Engineer: The target is a putative fungal acetyltransferase: MSTHDRLMGYVMGKAEGTGKNWHGHVTAITVAPEYRRLGLADGMMNLLEDVSEKTYNGWFVDLYVRVSNAVAVGMYRKFGYSVYQRVKNYYTGATNEDAYDMRKPLSRDTKRETIRENGEKVLVHPEELEPWR

The starting design is a 90-residue minibinder: VKRPKPRLFAIAVQQDPDGMQIWSVYDIARDPDAPVPIRAPDDDGVHAALVAALNAARARLPPPDDDLTDDELDAMFDRHRARLERELNQ

The predicted pose of the binder on its target:
């Protein structure tokens, strides 16, 4: 069917959580290098947010990003995400690193209760995250 | 109280031989090989069209399979991502 089509990029998502923590989650987003600078990442993020909001009735979308990745943090801030908390040693391997848990509220969160100011200063451990993660 | 199972999905953007973008949404847990595709429209309504098509397709699907374990869901999700990564690197 699509054997001659070329994949330009993709995003992997979940709708997960309970109650007011029912939300969309960005697990991975990738754009092939030759298709960068076309706004595809922005478009895929916007569609994931629309699906999370309008198909799954989520309250917010979240994602994790290395605290050292200032370029990605800056990009997600431009997309309307803000830091909700910092997760200690979320990334493990050759070196350990904290993650920012960044959130963007959806229209269901009319009072903006799913985000917070100064989330960078809120430190949690991975065990404190909700169990489905 | 039983927590809801996660709903697993993916969005892919392909370019056809004519240079047109094809946007697809996958419902991974229900039908991992059958995307809901939408061509990019000629205006700025692409997201509304994609969401409407997804919602219409979902209305025709059987109820989600709540018997899948978390491990089975993770495996389906990881397999789908691995397939997309292989396609991306071709």
């Amino acid at each position: 069917m699509s054997t001659h089509d070329r994949l330009m990029g993709y995003v992997m998502g979940k709708a997960e959580g309970t109650g007011k923590n029912w939300h969309g989650h960005v697990t991975a987003i990738t754009v092939a290098p030759e298709y960068r600078r076309l706004g595809l990442a922005d478009g895929m993020m916007n569609l994931l947010e629309d699906v999370s909001e309008k198909t799954y009735n989520g309250w917010f979308v979240d994602l994790y990003v290395r605290v050292s990745n200032a370029v990605a943090v800056g990009m997600y801030r431009k997309f309307g995400y803000s830091v909700y908390q910092r997760v200690k040693n979320y990334y493990t391997g050759a070196t350990n690193e904290d993650a920012y848990d960044m959130r963007k509220p959806l229209s269901r969160d009319t009072k903006r209760e799913t985000i917070r100011e100064n989330g960078e200063k809120v430190l949690v451990h991975p065990e404190e995250l909700e169990p489905w993660r | 109280v039983k927590r809801p199972k996660p709903r697993l999905f993916a969005i892919a953007v392909q370019q056809d031989p004519d240079g047109m973008q094809i946007w697809s949404v996958y419902d991974i847990a229900r039908d991992p090989d059958a995307p809901v595709p939408i061509r990019a429209p000629d205006d700025d309504g692409v997201h509304a069209a994609l969401v409407a098509a997804l919602n219409a397709a979902r209305a025709r699907l059987p109820p989600p399979d709540d018997d899948l374990t978390d491990d089975e869901l993770d495996a389906m999700f990881d397999r789908h991502r691995a397939r997309l990564e292989r396609e991306l690197n071709q």

Where do they meet?

Analyst: The binder's first strand pairs with a target strand running from R6 to A15. Its first helix lies against the target helix bearing L47 and T55, while its second covers target L7, Y10 and M12. All structures and binding effects here come from computation, not measurement.

Engineer: What do the binder edits I11N, D16N and L50F do?

Analyst: I11 packs against target V11, L47 and L48, L50 meets L47, and D16 grazes D5. The mutant is predicted to bind far worse, with no reliable pose. Putting polar asparagine into a hydrophobic patch is a likely cause.

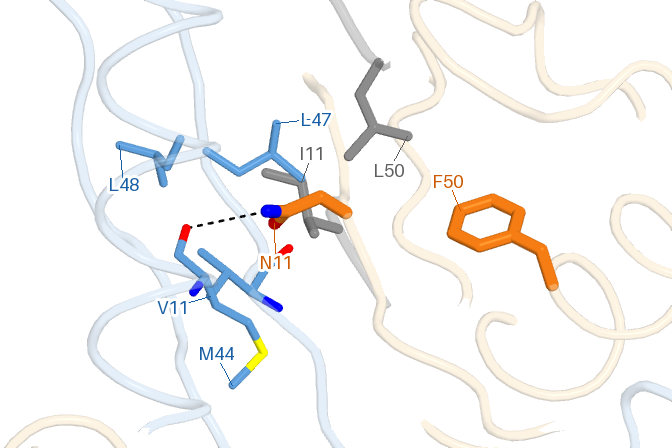
I11N and L50F near target V11, M44, L47 and L48, with old side chains gray, new ones orange and target residues blue. These views use one predicted model apiece and draw its polar contacts as dashes; some don't hold up in repeat predictions, and the text doesn't count them.

Engineer: And L8I, Q15T and D16P, in the first strand?

Analyst: L8 touches target K14, Q15 meets M8 and hydrogen-bonds to Y35, and D16 skims D5. These edits are expected to reduce affinity. I8 keeps its contact, but T15 touches Y35 without the hydrogen bond, and proline may strain the strand.

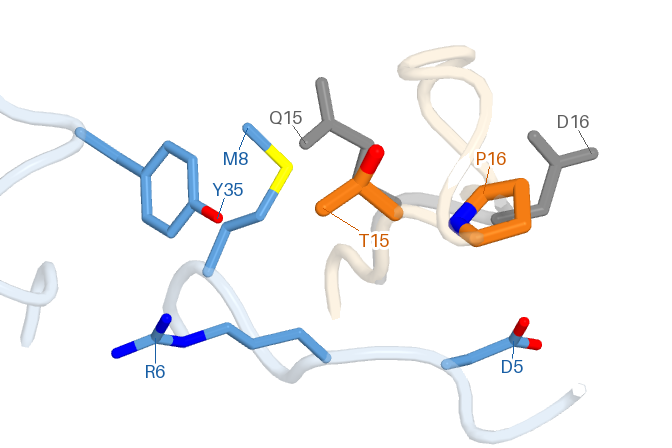
Q15T and D16P beside target D5, R6, M8 and Y35.

Engineer: What about V13N, Q15W and D16Y?

Analyst: V13 rests on target M44, Q15 bonds to Y35, and D16 lies by D5. The combination is predicted to weaken binding greatly. Strand pairing survives and Y16 packs against D5, but the M44 and Y35 contacts go. Backbone pairing alone seems insufficient.

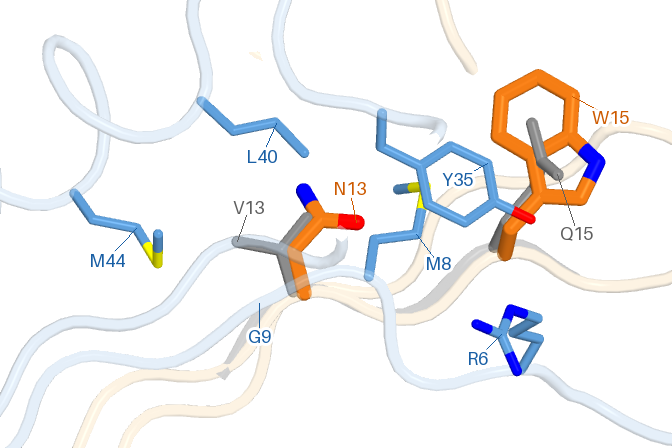
V13N and Q15W with target M8, Y35 and M44.

Engineer: Q14A, Q15R and A34G?

Analyst: Q14 touches target D5, R6 and L7, Q15 meets M8 and Y35, and loop residue A34 has no steady partner. This mutant is predicted to bind better and becomes the incumbent, the base for further edits. A14 keeps L7, and R15 keeps M8 but not Y35. Binder V13 gains target G9 and L40, and binder L88 a backbone hydrogen bond to R6. Closer seating may explain the gain, though no single edit can be credited.

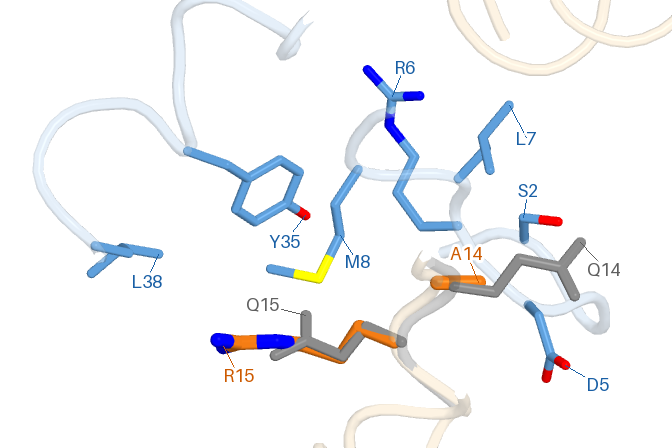
Q14A and Q15R among target D5, R6, L7, M8 and Y35.

Engineer: How do F9E, I11S and V51Y fare?

Analyst: F9 nestles against target L48, V51 and Y56, I11 against L47 and L48, and the binder's V51 against D50. Affinity is expected to fall sharply. No dependable pose emerges, probably because glutamate and serine cannot replace the strand's hydrophobic packing.

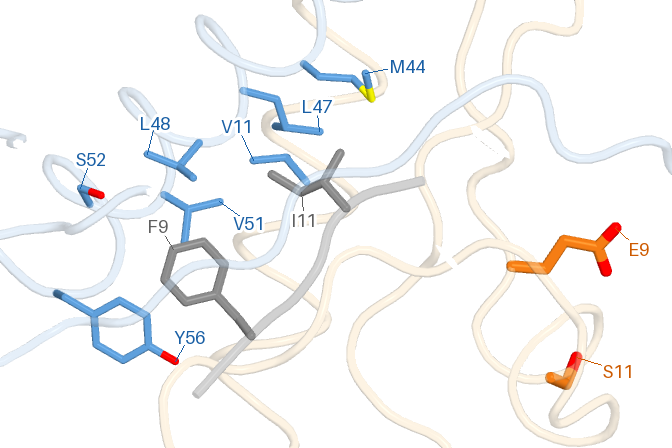
F9E and I11S, laid onto the earlier pose, near target L47, L48, V51 and Y56.

Engineer: R7I, N55W and N89D?

Analyst: R7 lies on target W22 and Y56, N55 hydrogen-bonds to T55, and N89 brushes R6. The edits are predicted to impair binding. I7 adds packing with A15, but W55 loses the T55 hydrogen bond and binder V13 leaves target M44, either of which could matter.

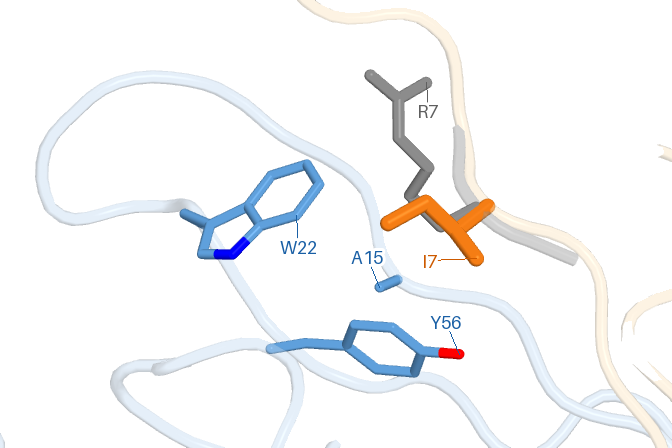
R7I beside target A15, W22 and Y56.

Engineer: What happens with A12I, D16G and L88F?

Analyst: A12 and D16 make only glancing contact, while L88, on the second helix, sits among target L7, M8, Y10, T30 and A32. Predicted binding is weaker. I12 reaches L7 and F88 trades M8 for V31, but binder V13 loses target G9 and L40. Added bulk may unseat the strand.

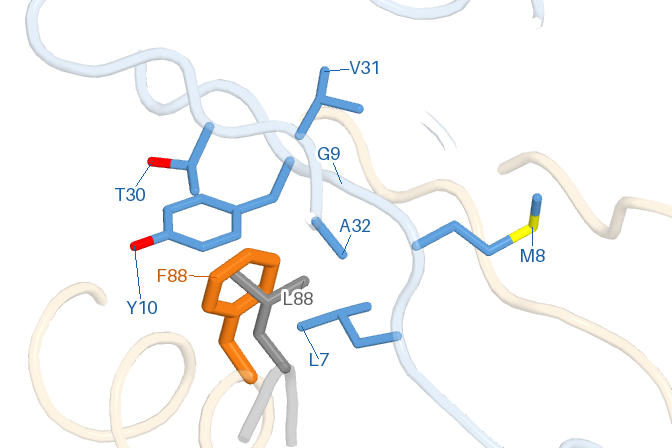
L88F among target L7, Y10, T30, V31 and A32.

Engineer: P4F, L8N and E85M?

Analyst: Loop residue P4 touches target T18 and W22, L8 touches K14, and E85 hydrogen-bonds to Y10. This set is expected to reduce affinity substantially. F4 loses W22, N8 only grazes K14, and M85 lacks the hydrogen bond. These losses apparently outweigh a new salt bridge from binder D74 to target R133.

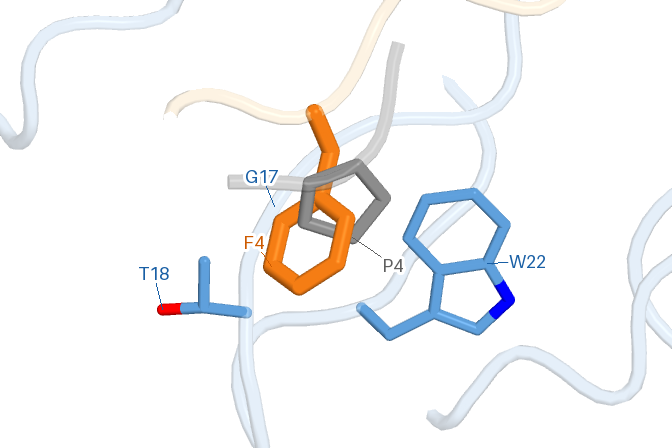
P4F near target G17, T18 and W22.

Engineer: And D27V, H80M and L88T?

Analyst: D27, on the second strand, skims target Y56, H80 covers M12, and L88 fills the patch around L7. The mutant is predicted to bind much worse. Its pose is uncertain, so contacts offer no explanation, though threonine may be too small and polar for that patch.

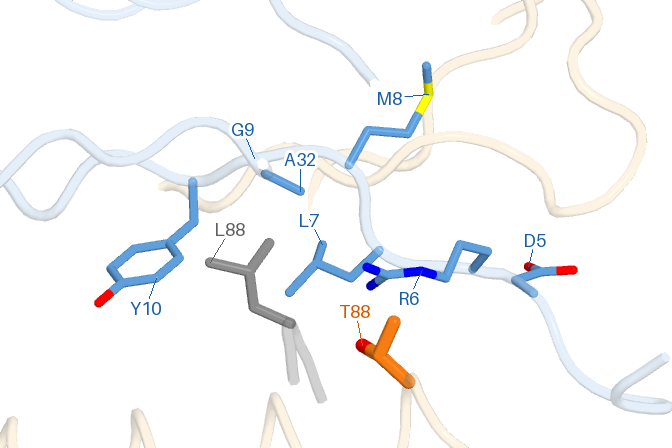
L88T, laid onto the earlier pose, near target L7, M8, Y10 and A32.

Engineer: What of D16N, F77R and E85L?

Analyst: D16 grazes target D5, F77 spreads over M12, G13, K14 and T27, and E85 bonds to Y10. Together they are predicted to impair binding severely. R77 gives up that packing and brings positive charge near K14, suggesting repulsion. L85 touches Y10 but cannot hydrogen-bond through its side chain.

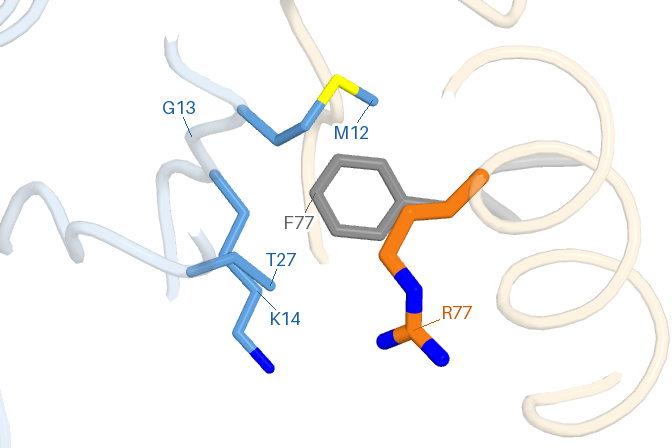
F77R with target M12, G13, K14 and T27.

Engineer: R15E, H47Y and A59D?

Analyst: R15 lies on target M8. In the first helix, H47 meets target G43 and L47, while A59 has no steady contact. A large drop in affinity is expected. E15 gains a hydrogen bond to Y35, and Y47 one to G43, while binder L88 loses its bond to target R6. The contacts don't readily explain so large a drop.

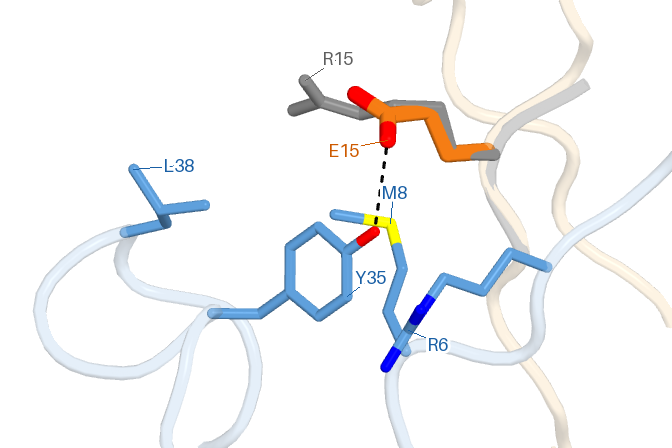
R15E beside target R6, M8, Y35 and L38.

Engineer: How about P6D, D16K and L84A?

Analyst: P6 and D16 scarcely reach the target, whereas L84 packs against its L7 and Y10. These edits are predicted to weaken binding markedly. None of the new residues holds a contact, and alanine probably leaves a gap under the second helix.

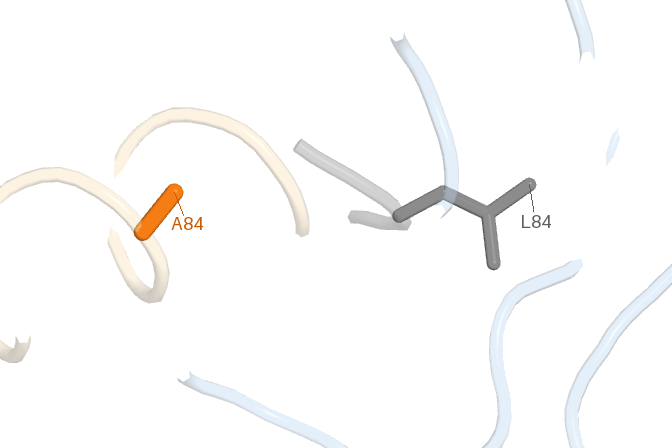
L84A, with the old binder laid onto the new pose and no target residue close enough to draw.

Engineer: A14E, R15G and H47Y?

Analyst: A14 touches target L7, R15 touches M8, and H47 meets G43 and L47. Modelled binding is far worse. Y47 again bonds to G43, but E14 approaches negatively charged D5 and G15 loses M8. Repulsion and a floppier strand are plausible causes.

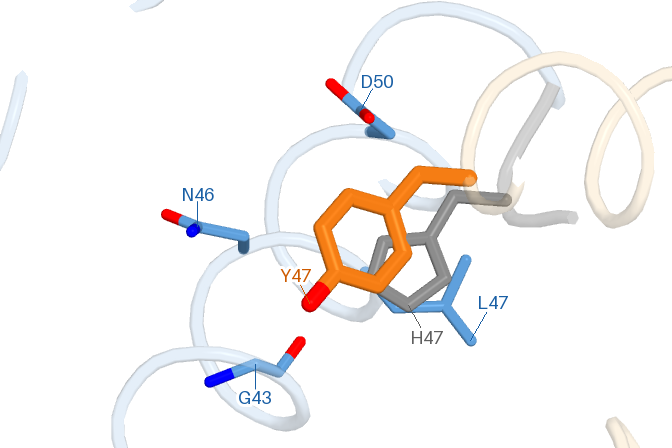
H47Y near target G43, N46, L47 and D50.

Engineer: What do P6I, V13M and D16A do?

Analyst: V13 fits among target M8, G9, L40 and M44, while P6 and D16 are peripheral. The edits are expected to reduce affinity greatly. M13 keeps its backbone bonds but stops packing against G9 and M44, suggesting that a longer side chain fits poorly.

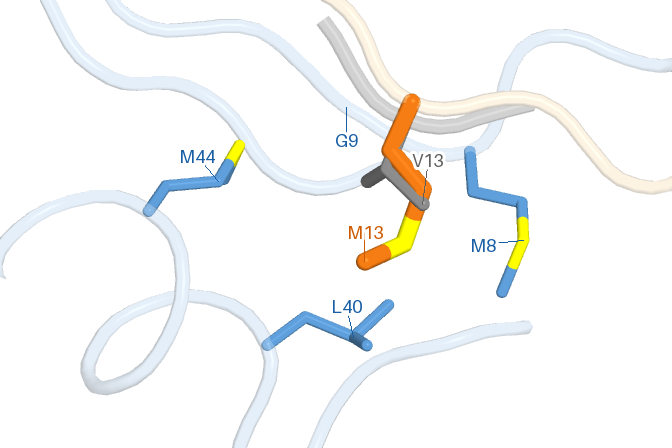
V13M among target M8, G9, L40 and M44.

Engineer: R15M, I28L and R81N?

Analyst: R15 contacts target M8, loop residue I28 brushes M12, and R81 lies across M12 and hydrogen-bonds to Y10. This mutant is predicted to bind far worse. M15 keeps M8, but L28 and N81 lose touch and the pose shifts. Asparagine is perhaps too short to span the gap.

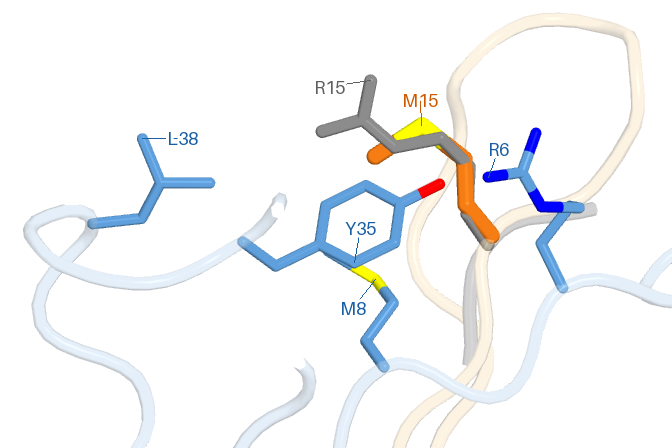
R15M with target R6, M8, Y35 and L38.

Engineer: And L54T, E85Y and L88T?

Analyst: L54 touches target V51 and T55, E85 bonds to Y10, and L88 reaches from L7 to A32. Binding is predicted to suffer heavily. T54 loses V51, Y85 loses the hydrogen bond, and T88 touches only M1 and L7. Both helices probably lose grip.

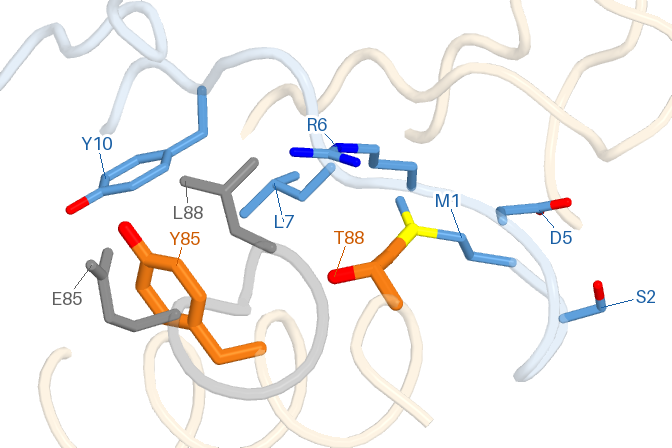
L88T and E85Y near target M1, L7 and Y10, with the old binder laid onto the new pose.

Engineer: I22P, E85D and L88V?

Analyst: I22 skims target D5, while E85 and L88 both engage Y10. Expected affinity is much lower, and no trustworthy pose appears. Proline may disrupt the second strand, and the shortened helix side chains may fall short of their partners.

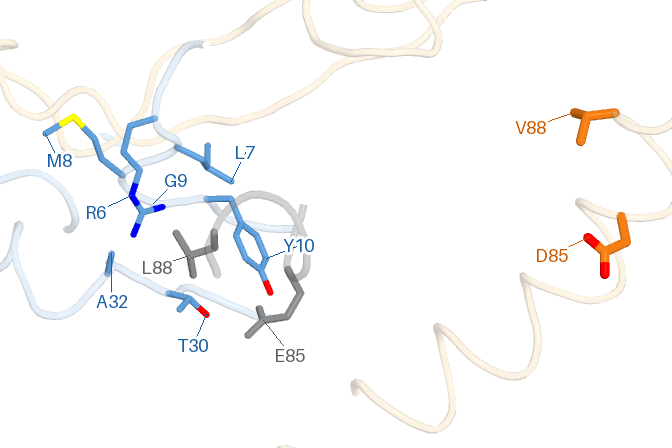
L88V and E85D, laid onto the earlier pose, near target L7, Y10, T30 and A32.

Engineer: What about K5L, V13L and R58V?

Analyst: K5 grazes target A15 and W22, V13 sits against G9, L40 and M44, and R58 lies along T55 and Y56. The set is predicted to impair binding strongly. V58 loses T55, and L13, like methionine, loses packing with G9 and M44. That space seems to suit valine's compact shape.

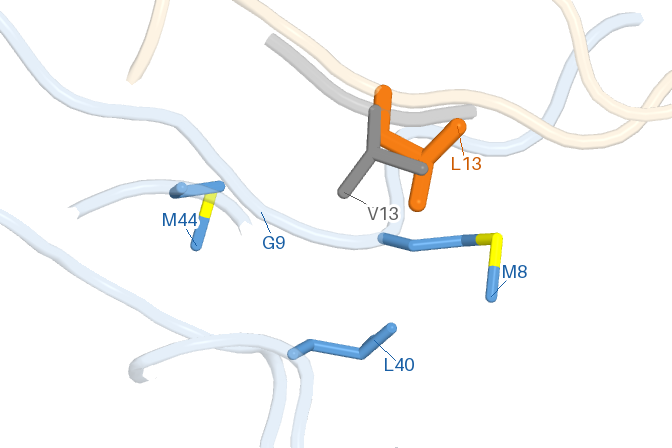
V13L among target M8, G9, L40 and M44.

Engineer: V25L, P37S and L54F?

Analyst: V25, on the second strand, just brushes target L47, P37 has no steady partner, and L54 touches V51 and T55. These edits are predicted to strengthen binding, making this the incumbent. L25 now reaches target V51, F54 keeps only T55, and S37 stays out of contact. Larger hydrophobic side chains may fill the space beside the target helix, offsetting binder R81's lost hydrogen bond to Y10, but their separate effects are unknown.

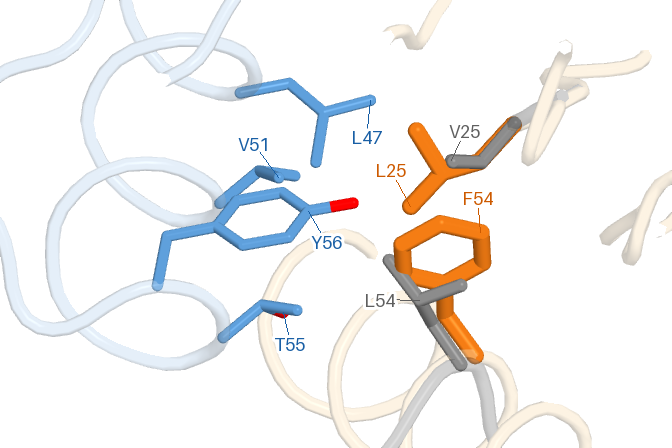
L54F and V25L beside target L47, V51, T55 and Y56.

Engineer: Which design is best overall?

Analyst: That incumbent, carrying Q14A, Q15R, V25L, A34G, P37S and L54F, is predicted to bind far better than the start: VKRPKPRLFAIAVARDPDGMQIWSLYDIARDPDGPVSIRAPDDDGVHAALVAAFNAARARLPPPDDDLTDDELDAMFDRHRARLERELNQ

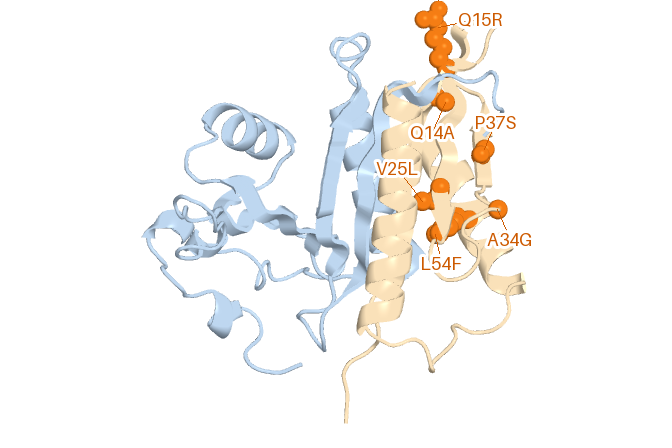
The final complex, with the target pale blue, the binder pale orange and side chains that differ from the start as orange spheres.

Engineer: What does this target want from a binder?

Analyst: The predictions favor a paired strand with hydrophobic side chains: aromatic F9 and aliphatic I11 against target L48 and its neighbors, and compact V13 against L40 and M44. Small A14 and long R15 appear to suit the strand's end. Binder W23, L25, L50 and F54 cover the target helix, with N55 hydrogen-bonding to T55 and R58 lying along Y56.

On the second helix, they favor aromatic F77 over target M12 and K14, leucines at 84 and 88 around L7, a long R81, and E85 hydrogen-bonding to Y10. They disfavor polar or smaller replacements at the hydrophobic contacts, longer side chains at 13, proline or glycine in the strands, and like charges beside target D5 or K14. Because the edits come in groups, each single-position preference remains an inference.